Designing a minibinder against YabP

A phenylalanine is the only aromatic residue in the site considered here on YabP, a sporulation protein from a Clostridiales bacterium. It lies on a strand whose backbone is open to hydrogen bonding, in a surface that mixes valine and leucine side chains with polar and acidic ones.

Target sequence: MNAERSRPEARKTHECAIRHREHIDITGVREVTSFDDGAVLLVTDCGDLTLEGDGLRVGTLDTDKGIISVDGKINALYYTDSIKKGRRGFFSRDKD

Starting minibinder, 63 residues: NNFLPGVDKLSIKKLGKNYYKVTVRTKKGEQTYYFEVKGAKSSLEAIDIILKALPEILKEENQ

Folding the sequences together gives this model.
């Protein structure tokens, strides 16, 4: 019963590794939307990621593997769902 | 890491498929550059290209 539902898992998964709140390695990066010293916005295999901090700088880039590292003081890391709001209304369609 | 020595602040924003706005701040002020990067397979690769070009551009302007 999977012909019309979720796809099987892929092994190239998104991970974040934070060291001392001064360095982060991020894998599974598909796109960099914006990067500045206060915030880094990325599109990853697991959703849109916002990294907030102070003095954020690009450490290294591995473009072949989709890996970025960021140096600087890390204040927050959170994900924003990519699901459009219309999808929720679709299941709430029980309203006539 | 010291990708861009002497730079206090770096901002990169993707404006479109091949276009990037880059703002660099040094002790002498802010400078903004616009890049068109064609042929990159991803924004990661495009940004890598931009970051490798910036030191030369900044060196020219500091002379």
């Amino acid at each position: 019963m999977n012909a019309e539902r979720s796809r099987p898992e892929a092994r190239k998964t998104h991970e974040c590794a934070i060291r001392h709140r001064e360095h982060i390695d991020i894998t599974g990066v598909r796109e960099v939307t914006s990067f500045d010293d206060g915030a880094v916005l990325l599109v990853t295999d697991c959703g849109d990621l916002t990294l907030e901090g102070d003095g954020l700088r690009v450490g290294t880039l591995d473009t072949d593997k989709g890996i970025i590292s960021v140096d600087g003081k890390i204040n927050a890391l959170y994900y924003t769902d990519s699901i459009k709001k219309g999808r929720r209304g679709f299941f709430s369609r029980d309203k006539d | 890491n010291n990708f861009l020595p002497g730079v206090d602040k770096l901002s990169i924003k993707k404006l479109g498929k091949n276009y990037y706005k880059v703002t660099v701040r040094t002790k002498k002020g802010e400078q903004t550059y616009y890049f068109e990067v064609k042929g990159a397979k991803s924004s990661l690769e495009a940004i890598d290209i931009i970051l490798k070009a910036l030191p030369e551009i900044l060196k020219e302007e500091n002379q």

All structures and binding outcomes below were predicted by computation, and none was measured.

At the start, the binder's first strand paired with the target through backbone hydrogen bonds, from Ile12 to target Phe35 and from Lys14 to target Thr33. Binder Lys14 also formed a salt bridge with target Glu31, and Lys9 rested against target Asp37. On the binder's first helix, Ser43 hydrogen-bonded to the backbone of target Val32, while Leu44, Glu45, Ile47, Asp48 and Leu51 covered target Val29, Val32, Val58, Leu61, Thr63 and Gly66. Each candidate carried mutations in the binder and was compared with its parent, the best design so far, called the baseline.

Candidate 1. Predicted affinity after mutating Ser42 to Glu stood below that of the baseline. The serine, in the loop before the helix, had only grazed target Arg30, whereas the glutamate formed a salt bridge with target Arg11. A new charge pair would ordinarily look favorable, so the contacts did not explain the decline. The mutation was dropped.

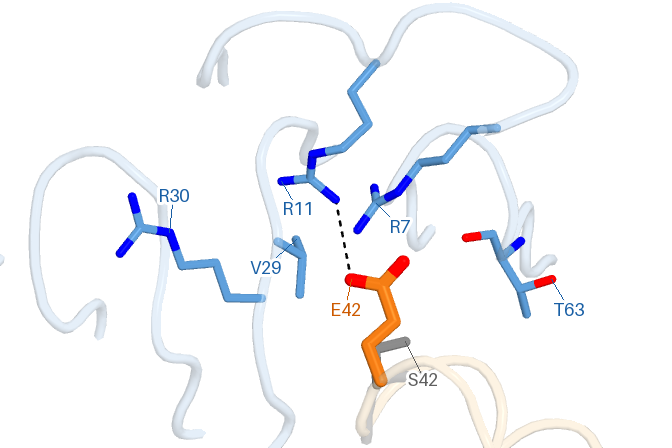
Ser42 to Glu near target Arg11 and Arg30, with the old binder laid onto the new pose, the old side chain gray, the new one orange and target residues blue. The close-ups each come from a single predicted structure, whose polar contacts are dashed; the text counts only contacts that most of the models share.

Candidate 2. It seemed that Ile12 to Ala left predicted affinity for the target far lower. The isoleucine had joined the first strand to the backbone of target Phe35, and with alanine no reliable complex was modelled. Alanine can make the same backbone bonds but favors strands less, so the pairing may have lost support in this sequence. The starting design remained the baseline.

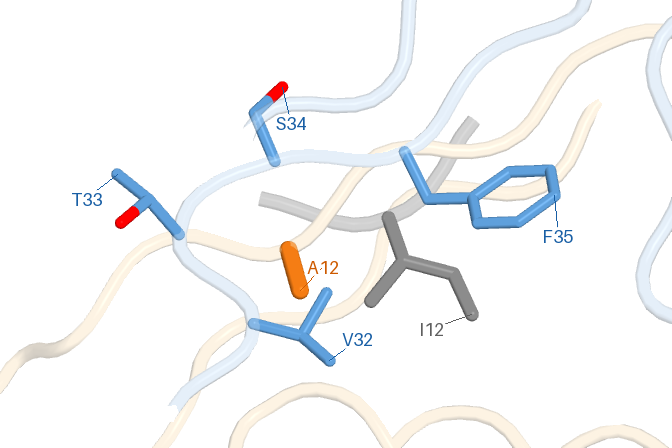
Ile12 to Ala, laid onto the earlier design's pose beside target Val32 through Phe35.

Candidate 3. Together, Asn2 to Phe, Glu36 to Asp and Asp48 to Lys were predicted to be a strongly affinity-enhancing change. In the binder's N-terminal loop, Asn2 had made no lasting contact, but Phe2 lay against the hydrophobic target residues Val58 and Leu61. Binder position 36, on the third strand, stayed out of the interface, and helix position 48 touched target Leu61 before and after. Binder Asn1 also gained a backbone hydrogen bond with target Gly59, and Ile47 reached target Leu61. This comparison alone could not divide the credit, and all three mutations entered the baseline.

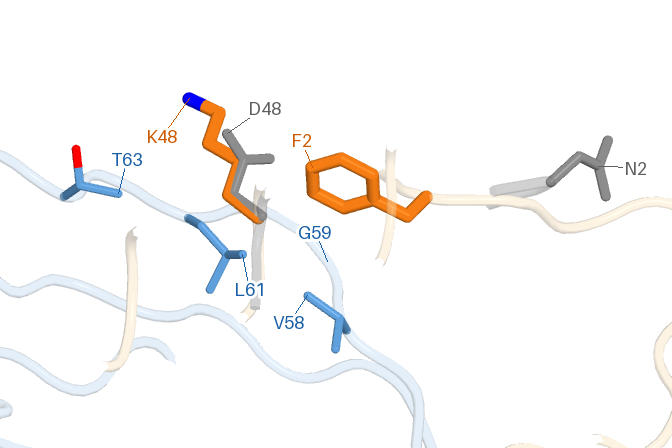
Asn2 to Phe and Asp48 to Lys near target Val58, Gly59 and Leu61, with the old binder laid onto the new pose.

Candidate 4. Computed affinity after Gly39 to Asn stood about level with that of the baseline. Neither residue engaged the target steadily from this loop, which probably explained the tolerance. Binder Leu44 lost a contact it had with target Leu61 in the baseline, at no evident cost. The glycine was retained.

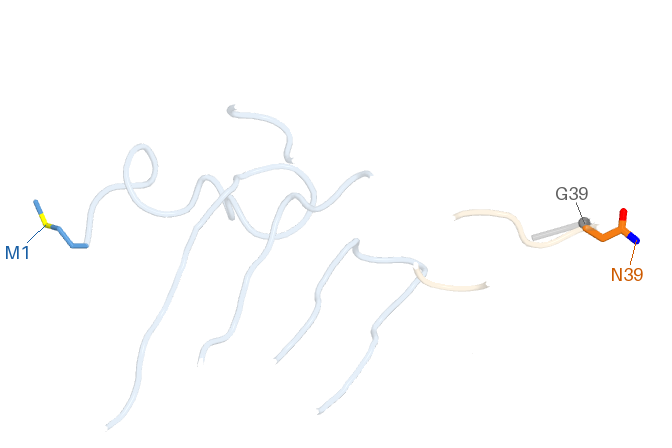
Gly39 to Asn, shown with target Met1.

Candidate 5. Returning Phe2 to Asn appeared to leave modelled affinity lower. The loop gave up its packing against target Val58 and Leu61, binder Asn1 lost its bond to target Gly59, and Leu44 parted from target Leu61. This reversal isolated Phe2 as a contributor to the earlier gain, plausibly because its ring covered nonpolar surface and held the neighboring backbone in place. Phe2 stayed.

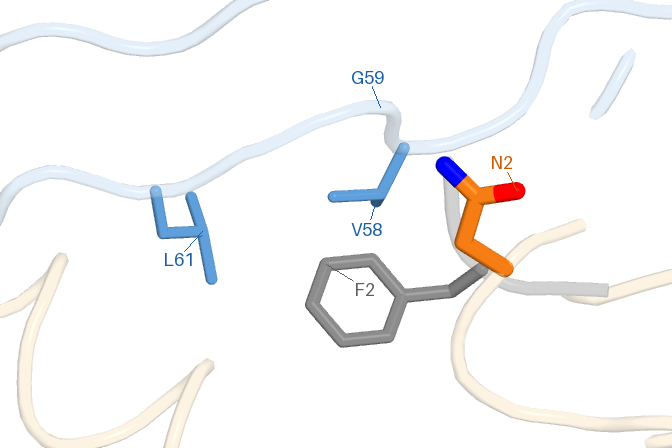
Phe2 to Asn beside target Val58, Gly59 and Leu61.

Candidate 6. In the modelled complex, Ile47 to Met was a roughly affinity-neutral change. The longer, flexible side chain kept the helix in contact with target Val32 and Leu61 and also reached Phe35, while binder Leu44 lost touch with target Leu61. The extra reach brought no clear benefit, and the baseline was unchanged.

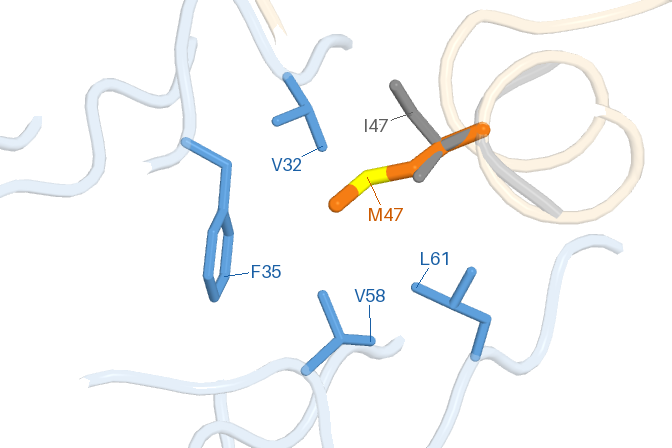
Ile47 to Met among target Val32, Phe35, Val58 and Leu61.

Candidate 7. Predicted affinity after Lys9 to Ile stood far below that of the baseline. The lysine, on the first strand, had lain against target Asp37, but the isoleucine found no steady partner. Binder Phe2 and Lys48 also lost target Leu61, and Leu51 lost target Val58. A long, positive side chain beside the acidic residue may have helped to seat the whole binder. Lys9 was kept.

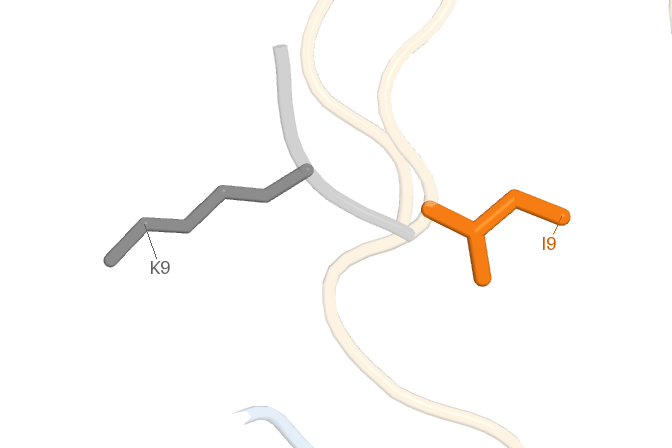
Lys9 to Ile, with the old binder laid onto the new pose and no target residue close enough to be drawn.

Candidate 8. It seemed that Ile47 to Leu left expected affinity about where it was. Leucine met target Val32 and Leu61 just as isoleucine had, although binder Leu44 again lost target Leu61. Taken with the methionine result, this suggested that the helix position accepted aliphatic side chains of several shapes. The baseline kept isoleucine.

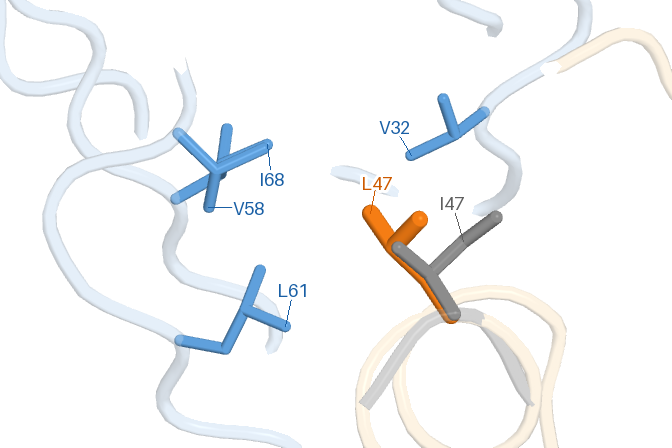
Ile47 to Leu among target Val32, Val58, Leu61 and Ile68.

Candidate 9. Lys13 to Tyr was computed to be an affinity-reducing change. On the first strand, the lysine had only brushed target Thr33 and Ser34, whereas the tyrosine pressed against Ser34 and hydrogen-bonded to target Asp36. Binder Leu44 lost target Leu61, but neutral candidates had shared that loss, so the contacts gave no clear reason for the decline. The tyrosine was discarded.

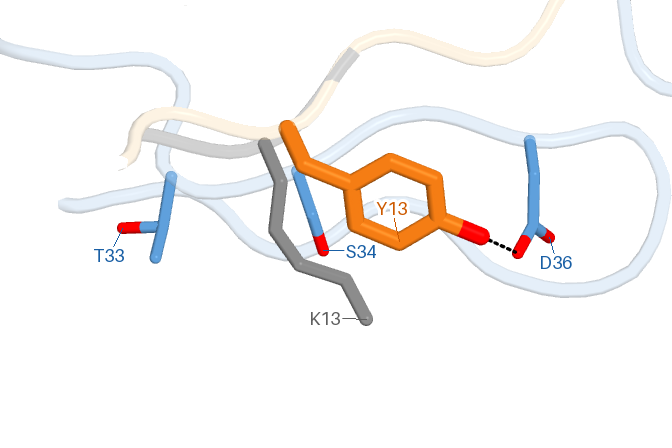
Lys13 to Tyr beside target Thr33, Ser34 and Asp36.

Candidate 10. After Leu10 to Ile, Ile12 to Val and Leu44 to Phe, predicted affinity stood far below that of the baseline. On the binder's strand, Leu10 had skimmed target Phe35 through Asp37, and Ile12 had paired with Phe35. On its helix, Leu44 had nestled among target Val29, Leu61, Thr63 and Gly66. The variant could not be placed with confidence and was set aside. An aromatic ring may have crowded the leucine's niche, but the strand mutations could equally have been responsible.

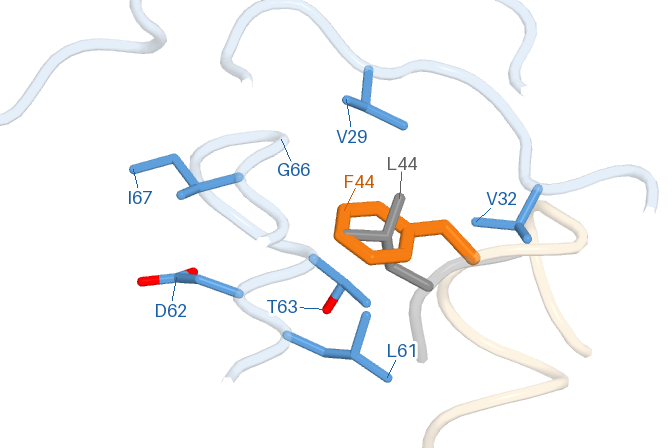
Leu44 to Phe among target Val29, Val32, Leu61, Thr63 and Gly66.

Candidate 11. Ser11 to Asp appeared to leave computed affinity far lower. The small, neutral serine on the first strand had made only glancing contact with target Phe35 and Asp36. The new aspartate lay against target Asp36, bringing negative charges close together. Repulsion was the likely cause of the loss, and the serine stayed.

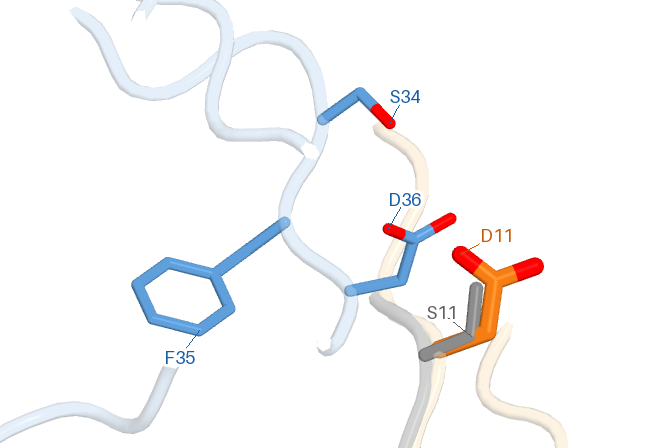
Ser11 to Asp opposite target Ser34, Phe35 and Asp36.

Candidate 12. The combination of Phe2 to Ile, Lys14 to Leu and Ser43 to Trp was predicted to be a strongly affinity-reducing change. Binder Phe2 had covered target Val58 and Leu61, Lys14 had touched target Glu31 and paired with Thr33, and Ser43 had sat against target Glu31 while bonding to the Val32 backbone. No dependable binding arrangement emerged. Tryptophan probably could not reproduce the serine's close approach, although its effect was not isolated. None of the three was kept.

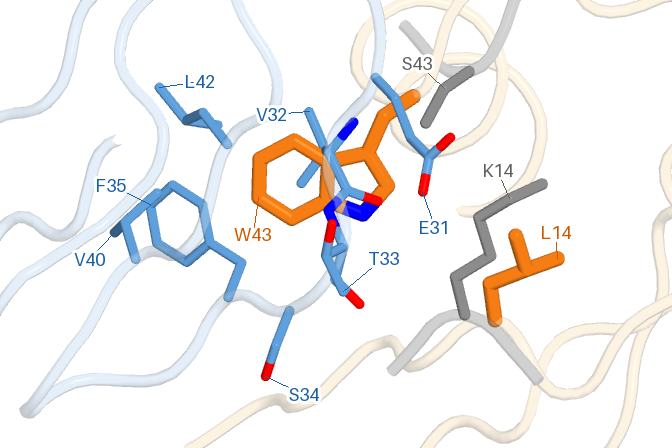
Ser43 to Trp and Lys14 to Leu, laid onto the earlier design's pose near target Glu31, Val32 and Thr33.

Candidate 13. Predicted affinity after Ile12 to Ala, now made in the triple mutant from candidate 3, stood above that of the baseline. Alanine preserved the backbone bond with target Phe35 and also packed against that residue. Binder Leu10 settled onto target Phe35, Lys13 onto target Ser34, and Tyr20 of the second strand hydrogen-bonded to the backbone of target Val32. The smaller side chain may have allowed a closer fit. Since the same mutation had fared so poorly in candidate 2, its benefit evidently depended on the mutations adopted in between, perhaps because they anchored the binder elsewhere. Ala12 joined the baseline.

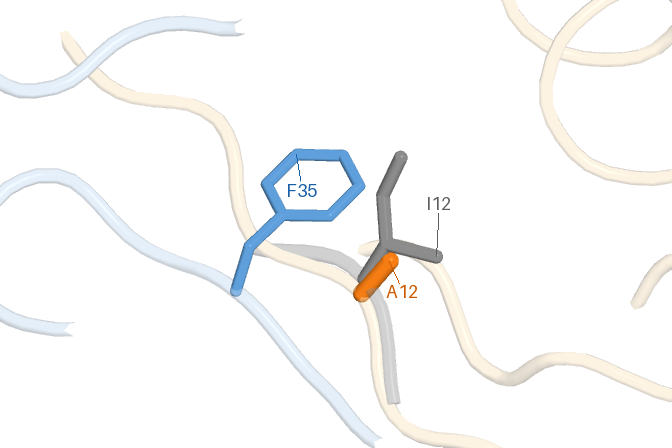
Ile12 to Ala beside target Phe35.

Candidate 14. It seemed that Leu51 to Ile left modelled affinity lower. Leucine had reached from the helix to target Val58, whereas isoleucine made no stable contact. Binder Ile47 also lost target Val32, and Lys48 lost both its packing on target Leu61 and a hydrogen bond to that residue's backbone. Branching nearer the main chain may have altered the fit enough to shift the helix. Leu51 was retained.

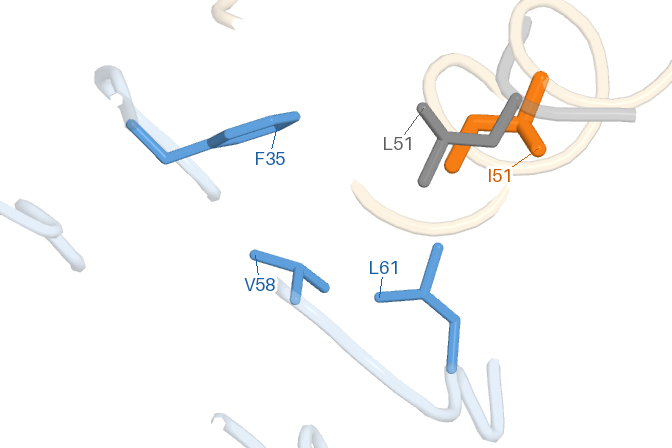
Leu51 to Ile near target Phe35, Val58 and Leu61.

Candidate 15. Together, Lys9 to Gln, Ala12 to Glu and Lys48 to Leu were computed to be a strongly affinity-reducing change. Binder Lys9 had met target Asp37, Ala12 had fitted against target Phe35, and Lys48 had touched target Thr63 and bonded to the Leu61 backbone. The variant gave no trustworthy complex and was dropped. Removing two positive charges and adding a negative one probably suited this acidic site poorly, but no single mutation could be blamed.

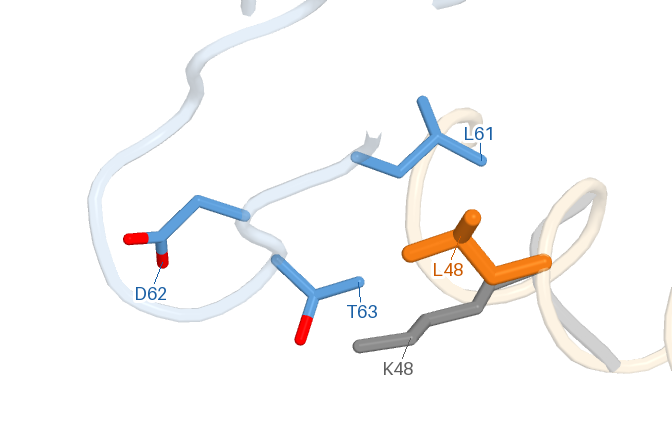
Lys48 to Leu, laid onto the earlier design's pose near target Leu61, Asp62 and Thr63.

Candidate 16. Expected affinity after Phe2 to Arg, Lys9 to Ser and Leu44 to Lys stood far below that of the baseline. Binder Phe2 had rested on target Leu61, Lys9 on target Asp37, and Leu44 on target Val29, Val32, Leu61, Thr63 and Gly66. The variant's position on the target was uncertain. Placing charges against nonpolar surface was a plausible cause, though inseparable from the loss of Lys9. The baseline held.

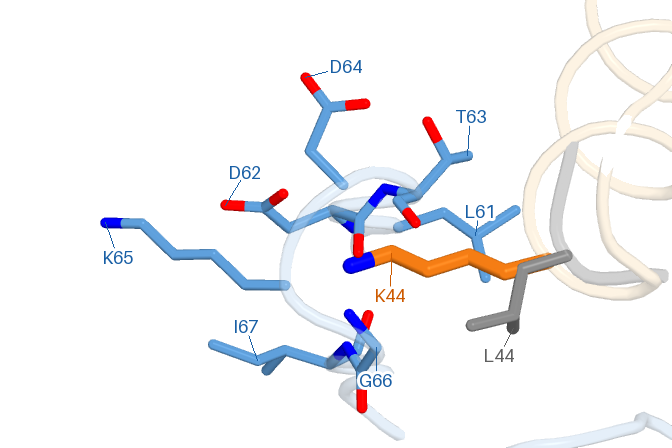
Leu44 to Lys, laid onto the earlier design's pose beside target Leu61 through Ile67.

The best design was candidate 13, which carried Asn2 to Phe, Ile12 to Ala, Glu36 to Asp and Asp48 to Lys. Its interface was modelled with confidence, and its predicted affinity was far above that of the starting design.

Final sequence: NFFLPGVDKLSAKKLGKNYYKVTVRTKKGEQTYYFDVKGAKSSLEAIKIILKALPEILKEENQ

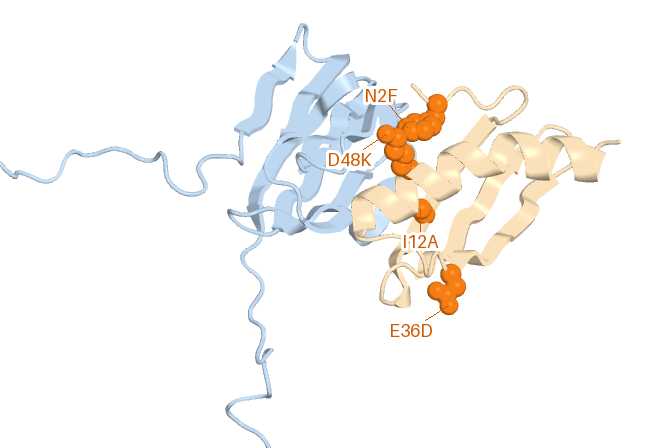
The whole final complex, with the target pale blue, the binder pale orange and side chains that differ from the start as orange spheres.

The predictions favored a binder whose first strand paired with target Phe35 and Thr33 through positions 12 and 14. Along that strand they preferred lysine at 9 beside target Asp37, a small neutral serine at 11 opposite target Asp36, and lysine over tyrosine at 13. Alanine was preferred at 12, but only with the other adopted mutations present.

Over the target's nonpolar patch, they favored phenylalanine at binder position 2, leucine at 51, and isoleucine, leucine or methionine at 47. The best design also used Leu44 for packing and Tyr20, Ser43 and Lys48 for hydrogen bonds to the target backbone, although none of these was tested alone. The predictions argued against acidic residues at binder positions 11 and 42, isoleucine at 9 or 51, and, less certainly, bulky rings at 43 and 44 or charges at 2, 12 and 44.